# A minibinder against a bacterial methyltransferase

The target was a class I SAM-dependent methyltransferase from Gammaproteobacteria, or possibly one domain of it. Its binding site combined helices, short pieces of strand and loops, including a tryptophan-rich stretch near the C-terminus.

Target sequence: MTTPHQAVARIIDTTQPQTLLVCGVLAEEAGRHWQLHNKHSHLTTLTETSLKDAFPLPEIQDLALVTDVLEHLPRAQGEILLGQLRNYGTHQIAVVVKPDHGWSFTDFIALGFRRQAELESDGEPSTLYTYNIDTYNHKRAWNNPDNWANPEMWGKAWW

The starting binder had 65 residues and met the site mainly through two helices.

Starting sequence: VDDDLSEEERRELELRFFRNVIRNYREIFRRFGIFGNLSDGEVIRIYEHRQEMIRKFPHRLFRNR

The predicted pose of the binder on its target:
């Protein structure tokens, strides 16, 4: 069974980010380790106190890591955090979340994420979800910009 | 890929996705005092255009402060 540390390290190694954003304890540790070995990389750290004012980000992130934070945020704030990362310039977002904190599989699907792996460390399970701008399918008929340009479709059918 | 979802479930989750997109843009608009009369459709067009620019020009849009 893959640990959260191994999963995060593998994602960083696969992505080779020049810009990396980290939020949460495991993410911060992984980001510092990456930057020590990749001195040209730019590391941005978000804390729970800085989340509200961080967006829009000053630069596009190749990778954002979110660990150990969704379990403590009000649900609405967690949904805003992930949506802001997606909307305002992150190519890939990786979230590690523990069970039993109110976040379900369908909640992540509704945010554009995919379940990538079940993880474990010292008997404690967690789940890895990712969003990737290159693999997200935005060409579905109902989310096609041409359909959203039609007021009859947007105001009456969707909200 | 999760094939366990019904077509109806997938459609509902996609609607939630775009509601989240719109909510996040309107949050930024509110914080910066942008009180436009943008429809949900106009917000989605901004979102799609921005995503396309990010795919094409990943670092150019956000280096100026």

All structures and binding outcomes described here were computed, not measured. Each mutant was made from the best design so far, called the reference, and compared with it. Substitutions were always in the binder, and their contact partners belonged to the target.

## The second helix and the loop after it

Changing proline 58 to valine left predicted binding about the same. The proline had rested against the target's His91, whereas valine only grazed it and the binder shifted. That contact appeared dispensable, and the starting design remained the reference.

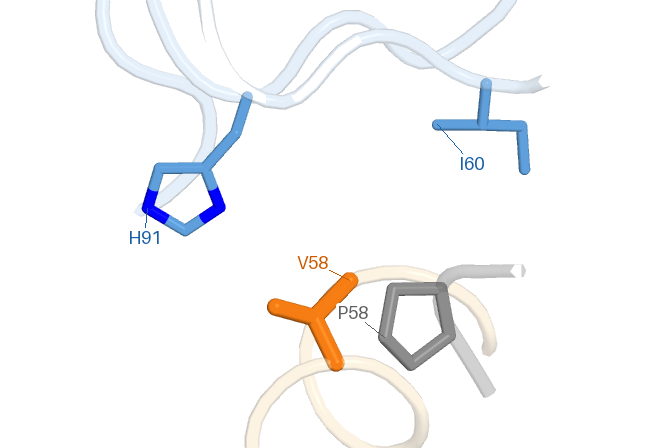
Proline 58 to valine near the target's Ile60 and His91, with the old side chain gray, the new one orange and target residues blue. Dashes in these pictures mark polar contacts in a single prediction; some don't hold up in repeat predictions, and the text doesn't count them.

Isoleucine 44 to valine also made little difference to computed binding and was not kept. Shorter by one carbon, the side chain lost its packing against the target's Trp154 and just brushed Arg140 as the binder moved.

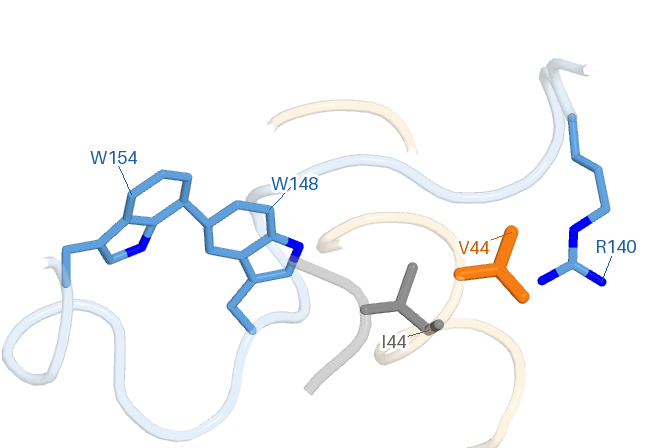
Isoleucine 44 to valine, with the target's Arg140, Trp148 and Trp154.

The calculation was indifferent to arginine 50 to valine, so the reference stood. Valine gave up packing against the target's Tyr88 and a hydrogen bond to the backbone of Asn87. The binder's Gln51 picked up a bond to that backbone, which may have compensated.

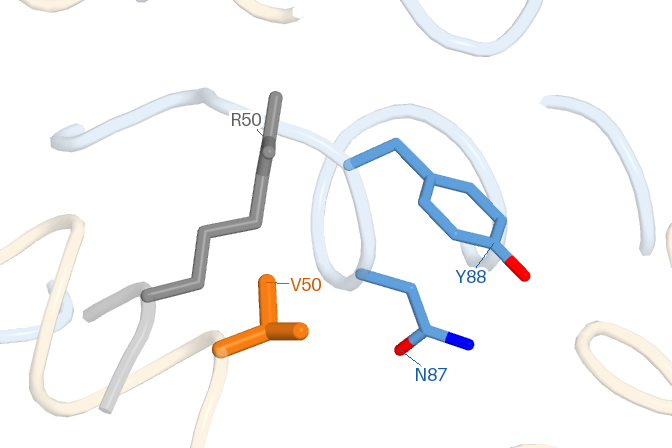
Arginine 50 to valine, with the target's Asn87 and Tyr88.

## The Ala110 patch and the target's tryptophans

Phenylalanine 17 to isoleucine was predicted to weaken binding and was dropped. The ring had lain against the target's Arg86, Ala110, Leu111, Gly112 and Tyr136, with a backbone-to-backbone hydrogen bond to Ala110. Isoleucine kept only the packing on Ala110. Although hydrophobic, it branches close to the backbone and probably lacked the reach to fill this patch.

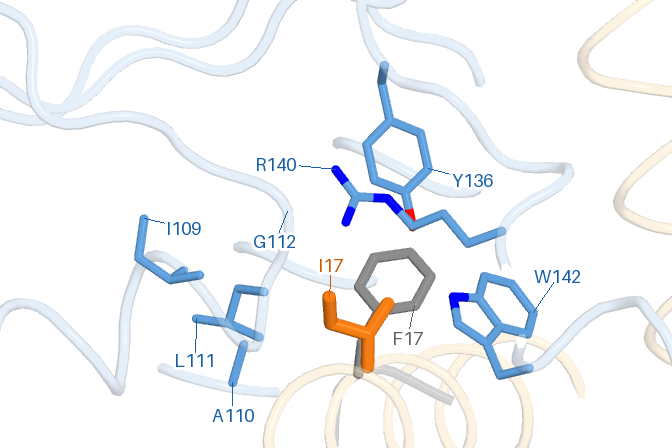
Phenylalanine 17 to isoleucine, with target residues including Ala110, Leu111, Gly112 and Tyr136.

With glycine 41 to isoleucine, computed binding held steady and the reference did not change. Glycine had made no lasting contact, and isoleucine merely skimmed the target's Trp142. The binder shifted and gained packing elsewhere, including its Phe35 against Met153, without a net benefit.

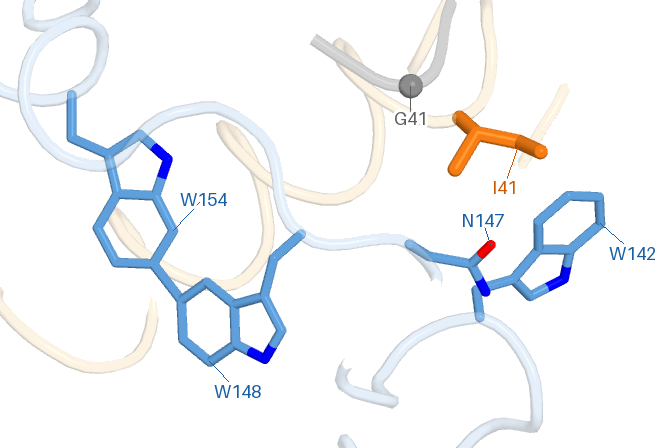
Glycine 41 to isoleucine, with the target's Trp142, Asn147, Trp148 and Trp154.

A mutant combining aspartate 2 to tyrosine, phenylalanine 17 to methionine, tyrosine 25 to tryptophan and phenylalanine 62 to methionine was neither favored nor disfavored by the calculation, and was set aside. Met17 preserved all the phenylalanine's contacts, suggesting that a long, flexible side chain could fill the patch without a ring. Trp25 still lay against the target's Asn87 and Tyr88. Tyr2 traded Phe105 for Ile109 and a hydrogen bond to Arg140, while Met62 lost the packing on Ile60.

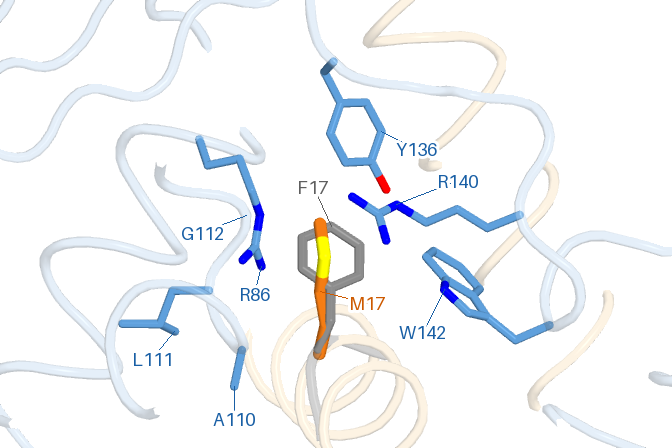
Phenylalanine 17 to methionine, with target residues including Arg86, Ala110, Leu111 and Tyr136.

Computed binding went up with phenylalanine 29 to tryptophan, and this mutant became the reference. Phenylalanine, in the first helix, had made no steady contact, but the larger indole reached the target's Trp159. The binder shifted, bringing its Ile34 against Trp159 and its Phe62 against Trp158. Burying these aromatic surfaces plausibly outweighed the hydrogen bonds lost to the backbones of the target's Lys52, Glu79 and Gln84.

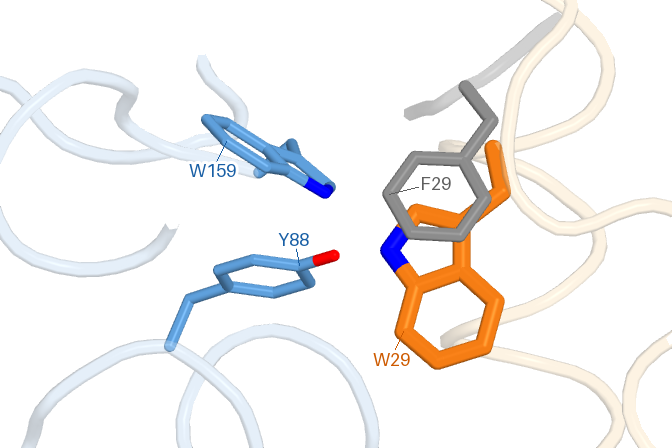
Phenylalanine 29 to tryptophan, with the target's Tyr88 and Trp159.

Histidine 49 to arginine produced no clear change in predicted binding and was not adopted. Histidine, in the second helix, had touched the target's Trp148 and Trp154, and arginine retained only Trp148. New backbone hydrogen bonds from the binder's Asn64 to Leu57 and Tyr88 may have offset the loss.

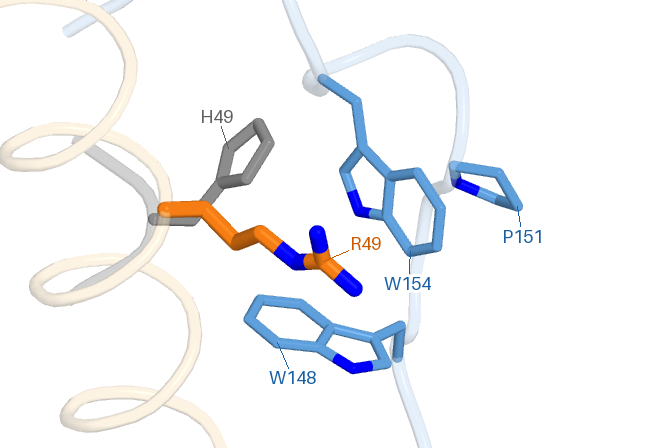
Histidine 49 to arginine, with the target's Trp148, Pro151 and Trp154.

## Around Arg86 and Asn87

Predicted binding was stronger with asparagine 20 to serine, which was carried into the reference. Serine gave up packing on the target's Leu111 but kept the hydrogen bond to Arg86 and added another through its own backbone. The binder's Tyr47 also gained a hydrogen bond to Tyr131 and packing on Tyr136. A smaller polar side chain may have let the first helix settle more closely.

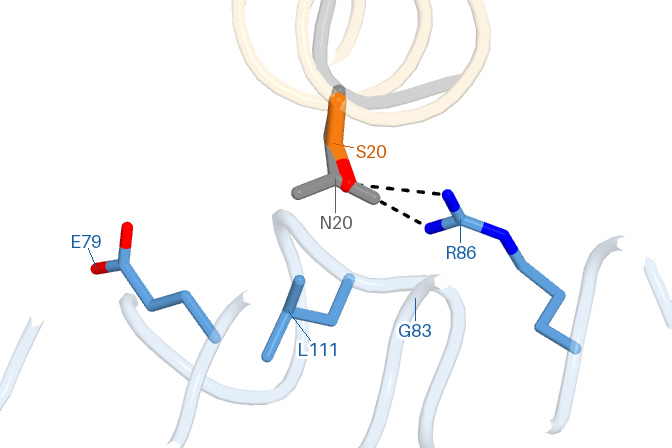
Asparagine 20 to serine, with the target's Glu79, Gly83, Arg86 and Leu111.

Valine 21 to alanine sent computed binding sharply down and was rejected. The residue's backbone hydrogen bond to the target's Asn87 survived, so its own contacts did not explain the drop. However, the binder's Ser20 lost its backbone bond to Arg86, and its Tyr47 lost hold of Tyr131 and Tyr136. Valine's bulk may have supported these neighbors.

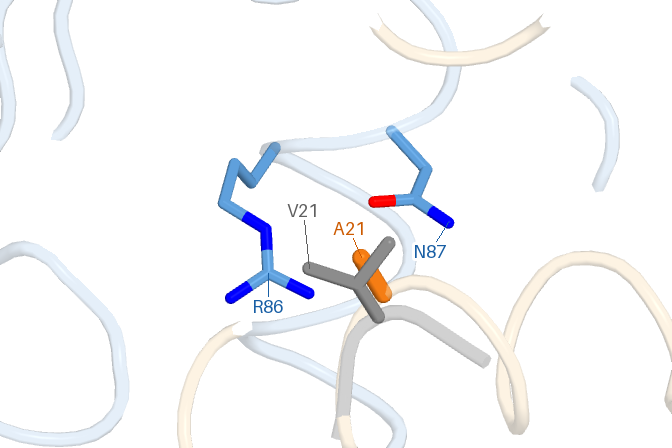
Valine 21 to alanine, with the target's Arg86 and Asn87.

Together, aspartate 2 to glutamate, tyrosine 47 to phenylalanine, isoleucine 54 to valine and leucine 61 to glutamine were favored by the calculation, and all entered the reference. Without its hydroxyl, Phe47 lost the bond to the target's Tyr131 but packed against Arg86 and Asn87 as well as Tyr136. Val54 added His91 to its contacts with Ile60, Gly89 and Ile133. Glu2 sat more firmly on Phe105, and Gln61 remained marginal. No single substitution could be credited.

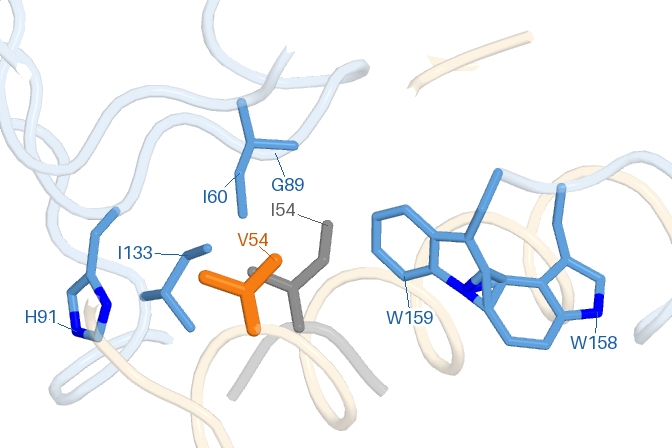
Isoleucine 54 to valine, with target residues including Ile60, Gly89, His91 and Ile133.

## The binder's loops and helix faces

Proline 58 to tyrosine left computed binding essentially level and was not retained. Where proline now only grazed the target's His91, tyrosine packed against Thr15, Asp62 and His91 and hydrogen-bonded to the Thr15 backbone. Packing on Ile60, Trp142 and Trp154 was lost elsewhere, so richer local contacts did not guarantee a better interface.

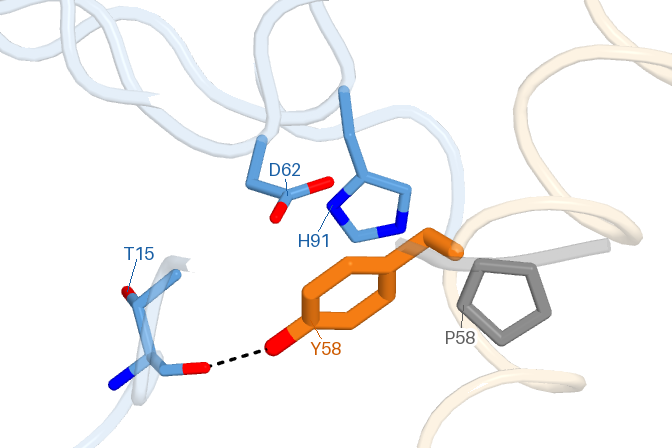
Proline 58 to tyrosine, with the target's Thr15, Asp62 and His91.

The combination of glutamate 2 to phenylalanine, serine 20 to phenylalanine, glycine 41 to serine and arginine 50 to isoleucine was strongly disfavored by the calculation and discarded. The binder could not be placed reliably, so its new contacts were unknown. Ser20 had bonded to the target's Arg86, and Arg50 had by now engaged Tyr88 and Trp158. Crowding at position 20 was a plausible cause, but it was not tested alone.

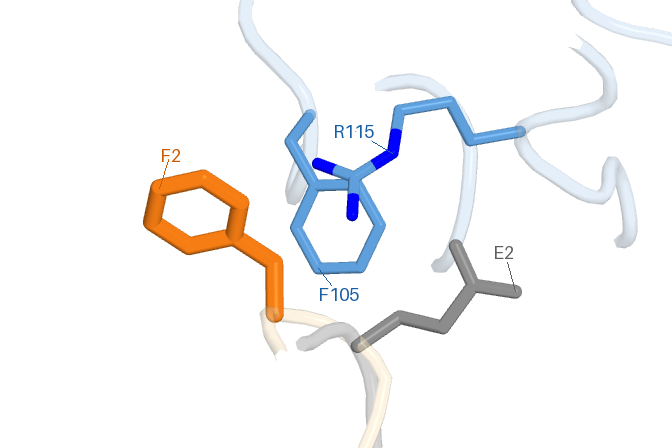
Glutamate 2 to phenylalanine, with the target's Phe105 and Arg115.

Predicted binding hardly moved with phenylalanine 35 to histidine, and the reference stayed. The more polar ring made no lasting contact, where phenylalanine had packed against the target's Met153 and Ala157. This loop contact seemed to contribute little.

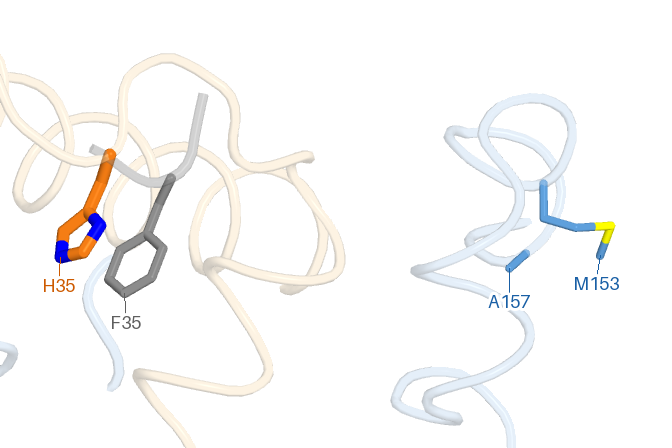
Phenylalanine 35 to histidine, with the target's Met153 and Ala157.

For isoleucine 28 to alanine, arginine 45 to lysine, arginine 60 to lysine and arginine 65 to glutamine together, predicted binding was weaker, and none was kept. Ala28 retained the target's Tyr88 but no longer reached Phe55, Pro56 or Gln84. Lys45, lacking arginine's flat guanidinium group, kept Trp148 but lost Asn143 and Trp154. Positions 60 and 65 made little contact either way, so the lost packing was the likelier cause, though the effects could not be separated.

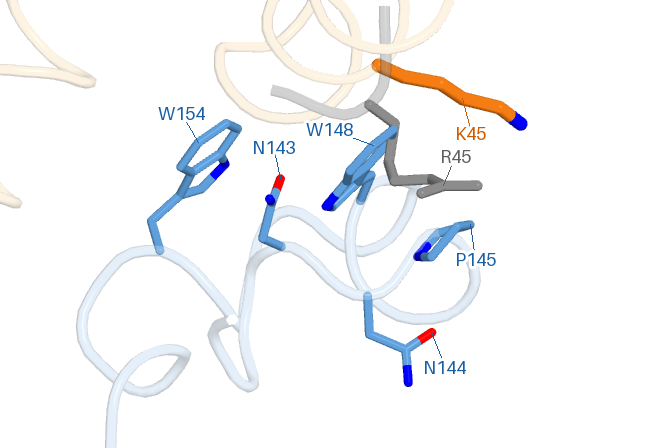
Arginine 45 to lysine, with target residues including Asn143, Trp148 and Trp154.

Computed binding went down with phenylalanine 47 to methionine, which was not adopted. Methionine still touched the target's Tyr136 but left Arg86 and Asn87. A broad, flat ring apparently spanned this surface better than a flexible chain.

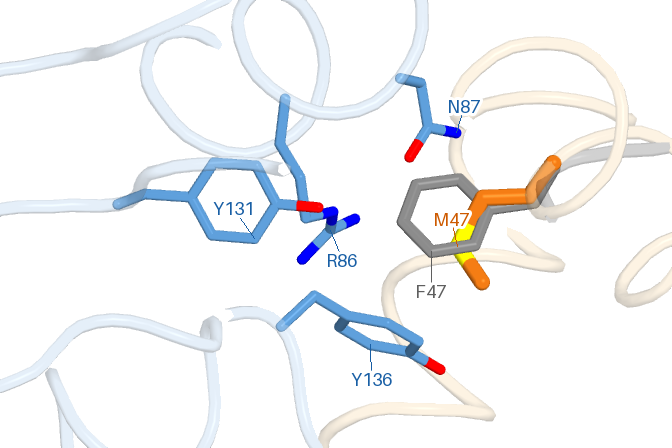
Phenylalanine 47 to methionine, with the target's Arg86, Asn87, Tyr131 and Tyr136.

## The whole interface

The best design carried aspartate 2 to glutamate, asparagine 20 to serine, phenylalanine 29 to tryptophan, tyrosine 47 to phenylalanine, isoleucine 54 to valine and leucine 61 to glutamine. Its predicted binding was much stronger than the starting design's, and its interface was modelled with confidence.

Final sequence: VEDDLSEEERRELELRFFRSVIRNYREIWRRFGIFGNLSDGEVIRIFEHRQEMVRKFPHRQFRNR

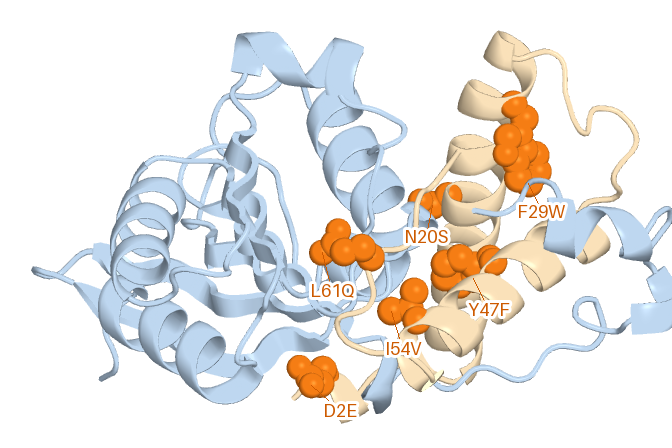
The final complex, with the target pale blue, the binder pale orange and side chains that differ from the start shown as orange spheres.

The predictions favored a binder centered on the target's Arg86 and Asn87 and the neighboring Ala110 patch. That meant a long hydrophobic side chain at binder position 17, small polar serine at 20, valine at 21 and an aromatic ring at 47. Tryptophan was favored at 29, although it made no steady target contact in the final model. On less direct evidence, the predictions also supported isoleucine at 28 against the target's Phe55 and Pro56, arginine at 45 against Trp148 and Trp154, and valine at 54 against Ile60 and Ile133.

The substitutions tried alone at binder positions 35, 41, 44, 49 and 58 mattered little. The predictions argued against isoleucine at 17, alanine at 21, methionine at 47 and, more tentatively, a bulky side chain at 20 or a trimmed one at 28.